# Designing a minibinder against a YbjN domain-containing protein

The binder covered a patch of strands, loops and helix on a YbjN domain-containing protein from Alphaproteobacteria. This surface combined exposed backbone, nonpolar side chains and many acidic residues.

Target sequence: MKAFVLGAVLACGMVSGANAQANSSDRPMTQFTRSALLSALSGIDAETEEQSGKPNISVTFDNGLMGDALLMACEDQQTSRNCLGTSILVTYETPDDATPAKVREAINEYNYRQNFGRAYLDPDGQITLRMYIIADGGITMANYKRQLALFSLSAAKLPDYVYGE

Starting binder, 76 residues: MKNYYPYNPKLSAKQNRKIHKVYKEYIEKGYPSAKSGKIIYKFVQGEELTEEDKKEIAENPILLKYIKKFAAVKEE

The two are predicted to dock like this:
């Protein structure tokens, strides 16, 4: 290690502005904010689109797959303040040539074989894969990013079960 | 709620299973990105492509390859 680098880092106290960036490295979060979610998604090379007046965030992952993110269990749901949960989901069209029973069999096999997210038919018959991440007990930004990235990979596998031969 | 995985309800289920096969190849071999994925989604759905989208397709030979494959399935 070069002495200049160590000396400068060790000799300087942390200033308030720089602490926000240091806090995003390994310091556990106990709550999610909208800024933390956006930062995590950006950090895994996802693109996001926000809609005025809507708490949901449209996500496009770096594998091209699209999804929806929503902070949950918040002090104020509309402003996404002090949230304990992150919901991330992808939706899939039910094939016109499949019975509900066949779709449920495919979903069951997906859930049996895959570890990230749960698949289900919603009340409208839409196929959904959803994962919920909590901040309770502490979660690092690195872990948060890792779970979001793993979800995108898992979401890319569900269509093999539903649309595959 | 919006369907996020590429699927065109105006196409047959058989055509959409082929869409899935092409999309799987794109994810595995097509050097996917958020940008190219959005363009593919729009194209599969039949949404209007912007001039920026068309420029990206013209400048990205791999993306163009997959757009042509999706177009072939849509024309079956």
């Amino acid at each position: 290690m070069k002495a200049f680098v160590l000396g400068a880092v060790l000799a300087c106290g942390m200033v308030s502005g720089a602490n926000a960036q240091a806090n995003s490295s390994d310091r556990p979060m106990t709550q999610f904010t909208r800024s933390a979610l956006l930062s995590a998604l950006s950090g895994i090379d996802a693109e996001t689109e926000e809609q005025s007046g809507k708490p949901n965030i449209s996500v496009t992952f770096d594998n091209g797959l699209m999804g929806d993110a929503l902070l949950m269990a918040c002090e104020d749901q509309q402003t996404s303040r002090n949230c304990l949960g992150t919901s991330i989901l992808v939706t899939y069209e039910t094939p016109d040539d499949a019975t509900p029973a066949k779709v449920r069999e495919a979903i069951n096999e997906y859930n049996y074989r895959q570890n990230f997210g749960r698949a289900y038919l919603d009340p409208d018959g839409q196929i959904t894969l959803r994962m919920y991440i909590i901040a309770d007990g502490g979660i690092t930004m690195a872990n948060y990013k890792r779970q979001l990235a793993l979800f995108s990979l898992s979401a890319a596998k569900l269509p093999d079960y539903v649309y595959g031969e | 709620m919006k369907n996020y995985y590429p699927y065109n309800p105006k196409l047959s289920a058989k055509q959409n299973r082929k869409i899935h096969k092409v999309y799987k190849e794109y994810i595995e071999k097509g050097y996917p990105s958020a940008k190219s994925g959005k363009i593919i989604y729009k194209f599969v759905q039949g949404e209007e492509l912007t001039e920026e989208d068309k420029k990206e397709i013209a400048e990205n030979p791999i993306l163009l390859k997959y757009i042509k494959k999706f177009a072939a399935v849509k024309e079956e």

The binder's N-terminal loop ran along the target strand around Thr91. Its first helix faced target Asp97 and the stretch from Pro159 to Tyr163, while its second helix reached target Glu47, Thr60 and Met66. A script chose the changes and applied each step to the best design so far. All structures and effects on binding described here were computed, not measured.

## The acidic side chains

Step 1 combined Arg17His, Ala34Lys and Lys35Glu, and was predicted to diminish binding sharply. Binder Arg17 had formed a salt bridge with target Asp97 and hydrogen bonds to the backbone of Val162 and Tyr163. Binder Ala34 had rested against target Glu47 and Thr60, with binder Lys35 just grazing Glu47. The variant could not be placed reliably and was dropped. Histidine's shorter reach or a new acid near Glu47 may have hurt, but no change was isolated.

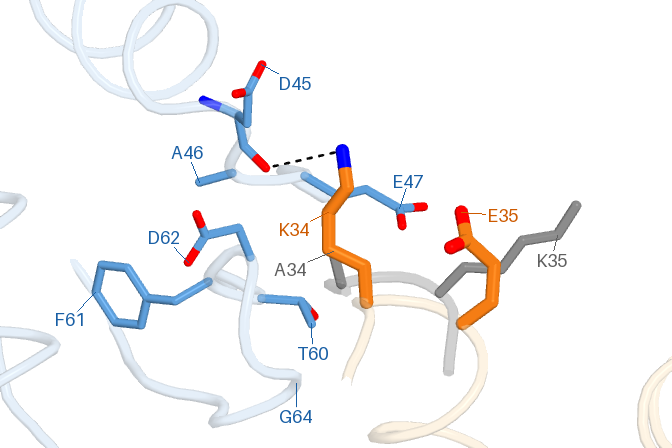
Ala34Lys and Lys35Glu near target Glu47, Thr60 and Asp62, with old side chains in gray, new ones in orange and target residues in blue. These views use one predicted model apiece and draw its polar contacts as dashes; the discussion ignores those that don't recur across predictions.

In step 2, Pro9Lys boosted predicted binding and was carried forward. The loop proline had made no lasting contact, whereas lysine lay against target Glu93 and formed a salt bridge with it. A long, positive side chain reaching this acid probably explained the gain.

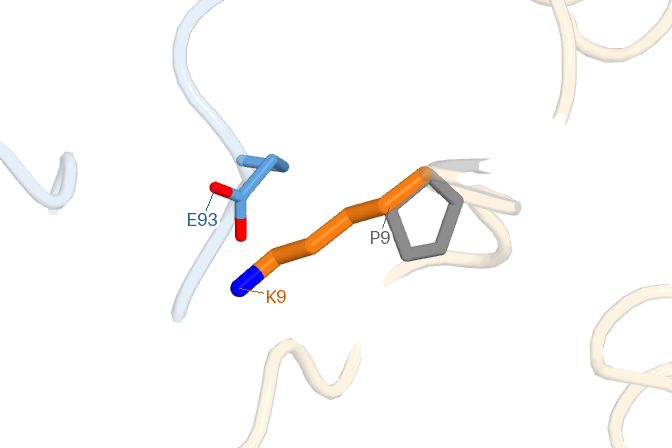
Pro9Lys beside target Glu93.

Step 3, Lys38Arg in the second helix, left predicted binding about the same. Both residues formed a salt bridge with target Glu47 and touched Thr60, so the larger charged group apparently added little. Lys38 stayed.

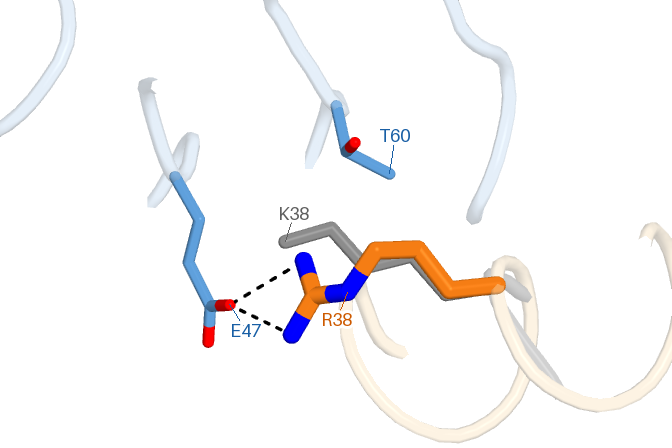
Lys38Arg with target Glu47 and Thr60.

## The Thr91 strand and its surroundings

Asn3Ser, Ala13Ser and Tyr23Arg, made together in step 4, were predicted to boost binding. Binder Asn3 had touched target Glu93; serine also met Thr91 and Tyr92, and its backbone hydrogen-bonded to Glu93. In the binder's first helix, Ser13 added hydrogen bonds to target Asp96 and Asp97, while Arg23 bonded to the backbone of target Gly64, which tyrosine had only brushed in the preceding model. All three were kept, though the credit could not be divided.

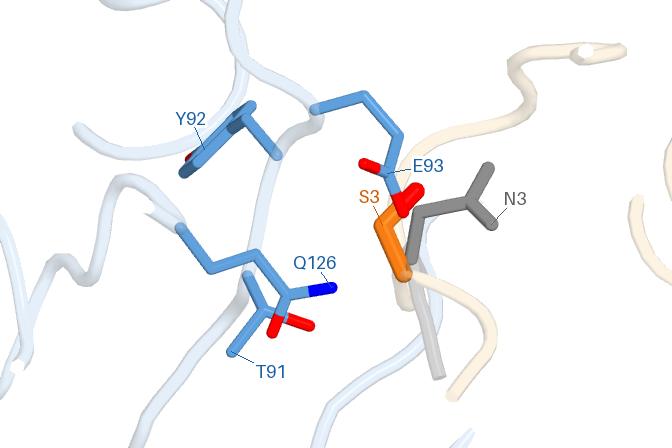
Asn3Ser with target Thr91, Tyr92, Glu93 and Gln126.

Step 5 introduced Tyr7Arg, which greatly diminished predicted binding. The loop tyrosine had lain against target Glu93 and Tyr163. Arginine gained a salt bridge to target Asp96 and a hydrogen bond to the Thr94 backbone, but left Tyr163, and binder Ser3 and Tyr4 lost some strand contacts. The new charge pair seemingly could not replace the ring's packing, and Tyr7 remained.

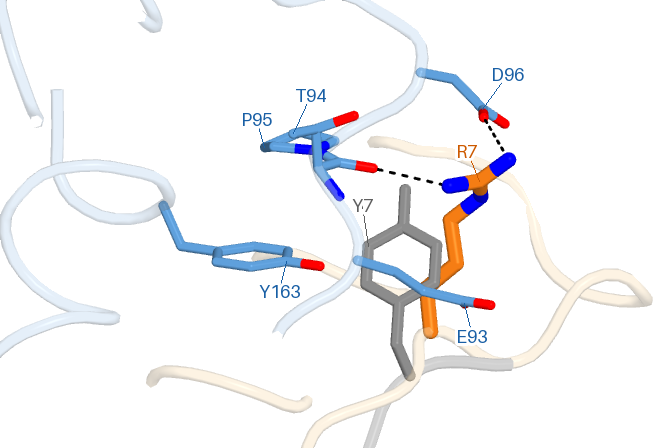
Tyr7Arg with target Glu93, Thr94, Asp96 and Tyr163.

Step 6 paired Tyr5Leu with Ala34Val and was predicted to diminish binding severely. Binder Tyr5 had nestled among target Leu65, Tyr92, Pro159 and Tyr163, its backbone paired with Thr91. No dependable model of the new complex emerged, and neither change was kept. Leucine may have filled that pocket poorly, although the bulkier valine near target Glu47 and Thr60 could also have contributed.

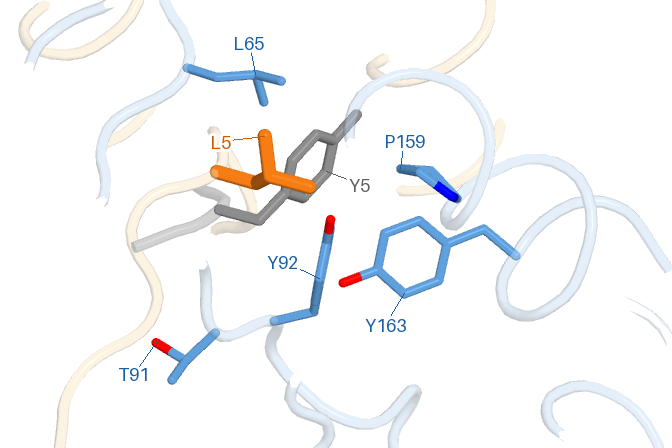
Tyr5Leu among target Leu65, Tyr92, Pro159 and Tyr163.

## Around Met66 and Gln126

With Met1Ala and Lys38Leu, step 7 diminished predicted binding and was set aside. Binder position 1 lost its backbone hydrogen bond to target Gln126. Binder Leu38 touched target Met66 but gave up the Glu47 salt bridge and the Thr60 contact. Loss of charge was a plausible cause, since arginine had been tolerated there, but the two effects were not separated.

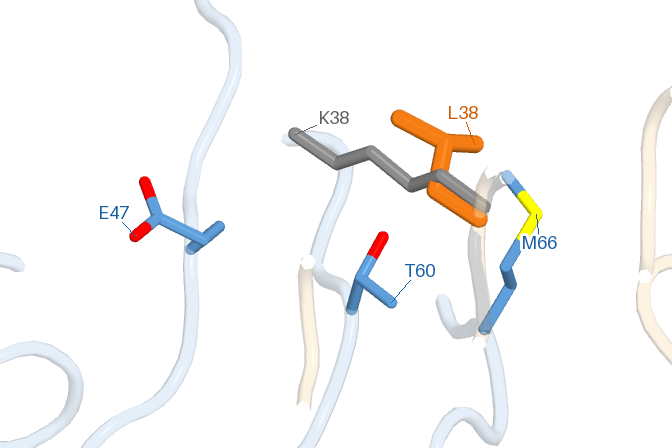
Lys38Leu with target Glu47, Thr60 and Met66.

Step 8 made Lys2Gln and Tyr41Asp, a pair predicted to diminish binding greatly. Binder position 2 only skimmed the target before and after. In the second helix, Tyr41 had leaned on target Met66, which aspartate scarcely reached, and binder Arg17 lost its bond to target Val162. A short acid opposite a nonpolar methionine seemed the likelier problem. Both changes were discarded.

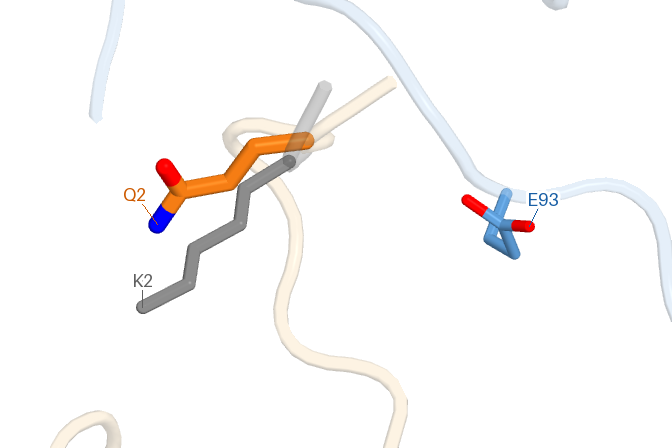
Lys2Gln near target Glu93.

Tyr41Phe alone, in step 9, diminished modelled binding, so tyrosine was retained. Phenylalanine still met target Met66, leaving no direct contact to explain the result. Elsewhere, binder Lys2 gained a backbone bond to target Thr91, while binder Ser3 and Arg17 lost contacts with target Thr91 and Val162, respectively. The hydroxyl may have helped indirectly.

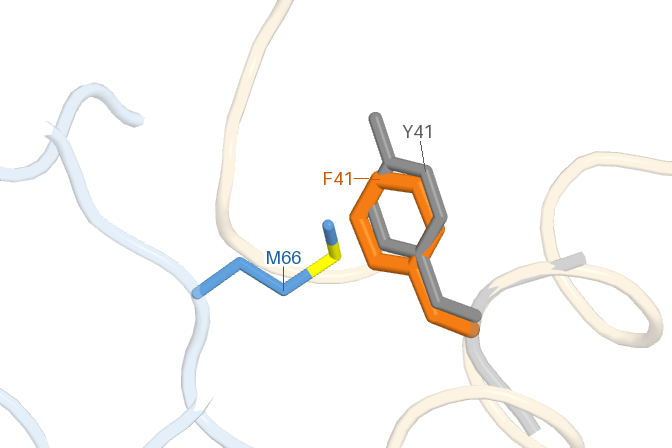
Tyr41Phe beside target Met66.

Step 10 brought together Tyr5Lys, Ser13Ala and Tyr41His, which sharply diminished predicted binding and were not kept. Binder Lys5 touched target Glu93, abandoning both the nonpolar pocket and the backbone pairing with Thr91. Binder Ala13 lost the hydrogen bonds to target Asp96 and Asp97, while binder His41 still reached target Met66. The vacated pocket was probably costly, but any of the three could have contributed.

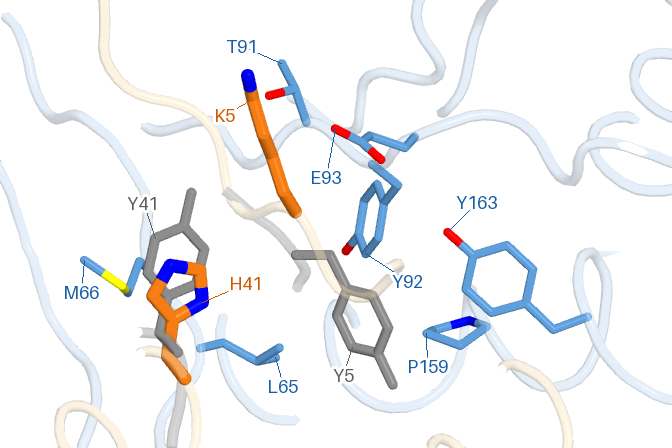
Tyr5Lys and Tyr41His with target Leu65, Met66, Tyr92, Glu93 and Tyr163.

## The strands and the loops beside them

In step 11, Tyr4His and Ala34Pro were predicted to boost binding, and both entered the best design so far. Binder His4 gave up tyrosine's contacts with target Asp68 and Leu89, but kept the backbone pairing with Thr91 and added side-chain hydrogen bonds to it. At the start of the binder's second helix, Pro34 touched target Asp62 as well as Glu47 and Thr60. The smaller polar ring may have suited the strand, and proline may have steadied the helix start; neither was tested alone.

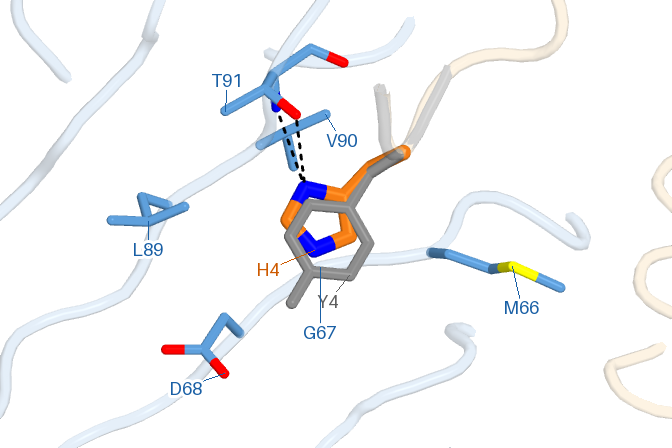
Tyr4His with target Met66, Asp68, Leu89, Val90 and Thr91.

Ser13Gly, Arg23Tyr and Pro32Ala, in step 12, made little difference to predicted binding and were not adopted. Binder Gly13 lost target Asp97 but bonded to Asp96 through its own backbone. Binder Tyr23 preserved the bond to target Gly64 and added contact with Leu65, while binder Ala32 touched target Asn63 as proline had. Small gains and losses may have cancelled.

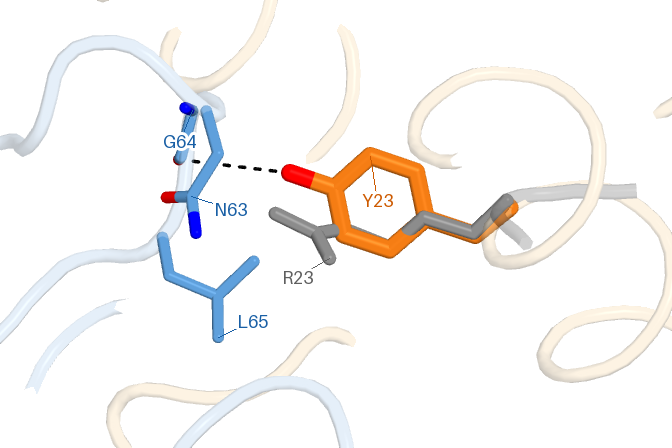
Arg23Tyr with target Asn63, Gly64 and Leu65.

## The pocket between Leu65 and Tyr163

Step 13, Tyr5Ala, was predicted to diminish binding steeply. Alanine kept the backbone pairing with target Thr91 and still touched Tyr92, but no longer reached Leu65, Pro159 or Tyr163. Binder Ser3, Tyr7 and Arg17 also lost contacts. This isolated change suggested that backbone pairing was insufficient without a large side chain in the pocket, and Tyr5 stayed.

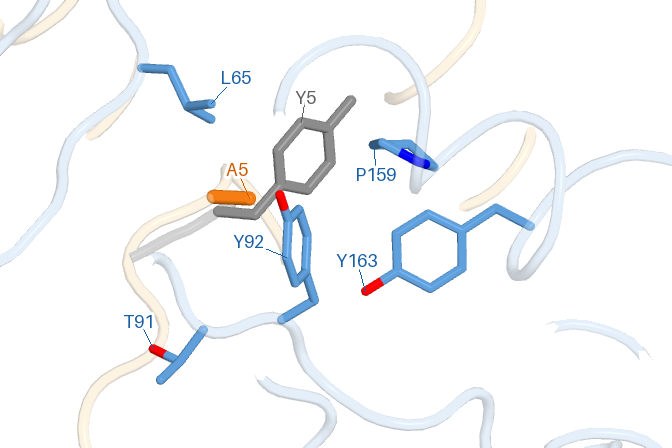
Tyr5Ala among target Leu65, Thr91, Tyr92, Pro159 and Tyr163.

Step 14 combined Met1Ser, His4Ser and Tyr5Phe, greatly diminishing predicted binding. Binder Ser1 lost the bond to target Gln126, and binder Ser4 kept its backbone pairing with target Thr91 but lacked histidine's side-chain bonds to it. Binder Phe5 held only target Pro159 and Tyr163, and the salt bridge from binder Lys9 to target Glu93 disappeared. The set was dropped. An aromatic ring alone may not have sufficed at position 5, though the accompanying changes left this uncertain.

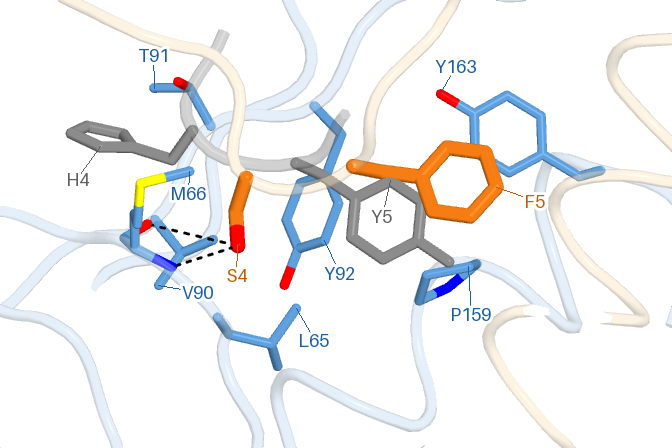
His4Ser and Tyr5Phe with target Leu65, Met66, Thr91, Pro159 and Tyr163.

## The Asp96 loop and Gly64

Step 15, with Ser13Gly, Arg23Phe and Ser36Thr, was roughly neutral for predicted binding and was not carried forward. Binder Gly13 again bonded to target Asp96 through its backbone. Binder Phe23 exchanged the hydrogen bond to target Gly64 for nonpolar contact with Leu65, possibly an even trade. Binder position 36, in the second helix, made no persistent contact as either residue.

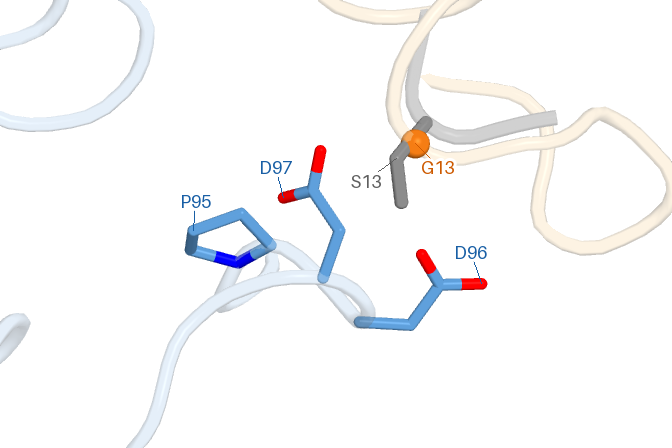
Ser13Gly with target Pro95, Asp96 and Asp97.

## The whole interface

The best design overall came from step 11 and carried Asn3Ser, Tyr4His, Pro9Lys, Ala13Ser, Tyr23Arg and Ala34Pro. Together these were predicted to boost binding greatly over the start, and the interface was modelled with confidence.

Final binder: MKSHYPYNKKLSSKQNRKIHKVRKEYIEKGYPSPKSGKIIYKFVQGEELTEEDKKEIAENPILLKYIKKFAAVKEE

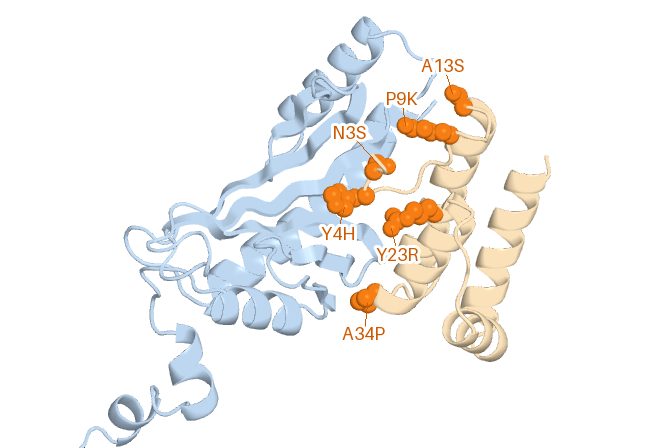
The final complex, with the target in pale blue, the binder in pale orange and side chains that differ from the start as orange spheres.

The predictions favored a binder loop paired with the backbone of target Thr91, with binder Tyr5 filling the pocket of target Leu65, Tyr92, Pro159 and Tyr163. They also favored tyrosine at binder position 7, against target Tyr163, and at 41, against target Met66, where even phenylalanine fell short. Binder Ser3, His4 and Pro34 suited their sites, though each was supported only in combination.

Around this core, the models favored positive side chains facing target acids: lysine at binder position 9 for Glu93, and lysine or arginine at 38 for Glu47. Binder Arg17 and Lys24 likewise paired with target Asp97 and Asp160, but neither was tested alone. Binder positions 13, 23, 32 and 36 appeared more tolerant.

The predictions argued against shrinking Tyr5 and, less certainly, against placing acids at binder positions 35 or 41 or removing the charge at 38. Even on this acidic surface, they favored a new salt bridge where it added to the existing contacts, and disfavored one that displaced a well-seated tyrosine.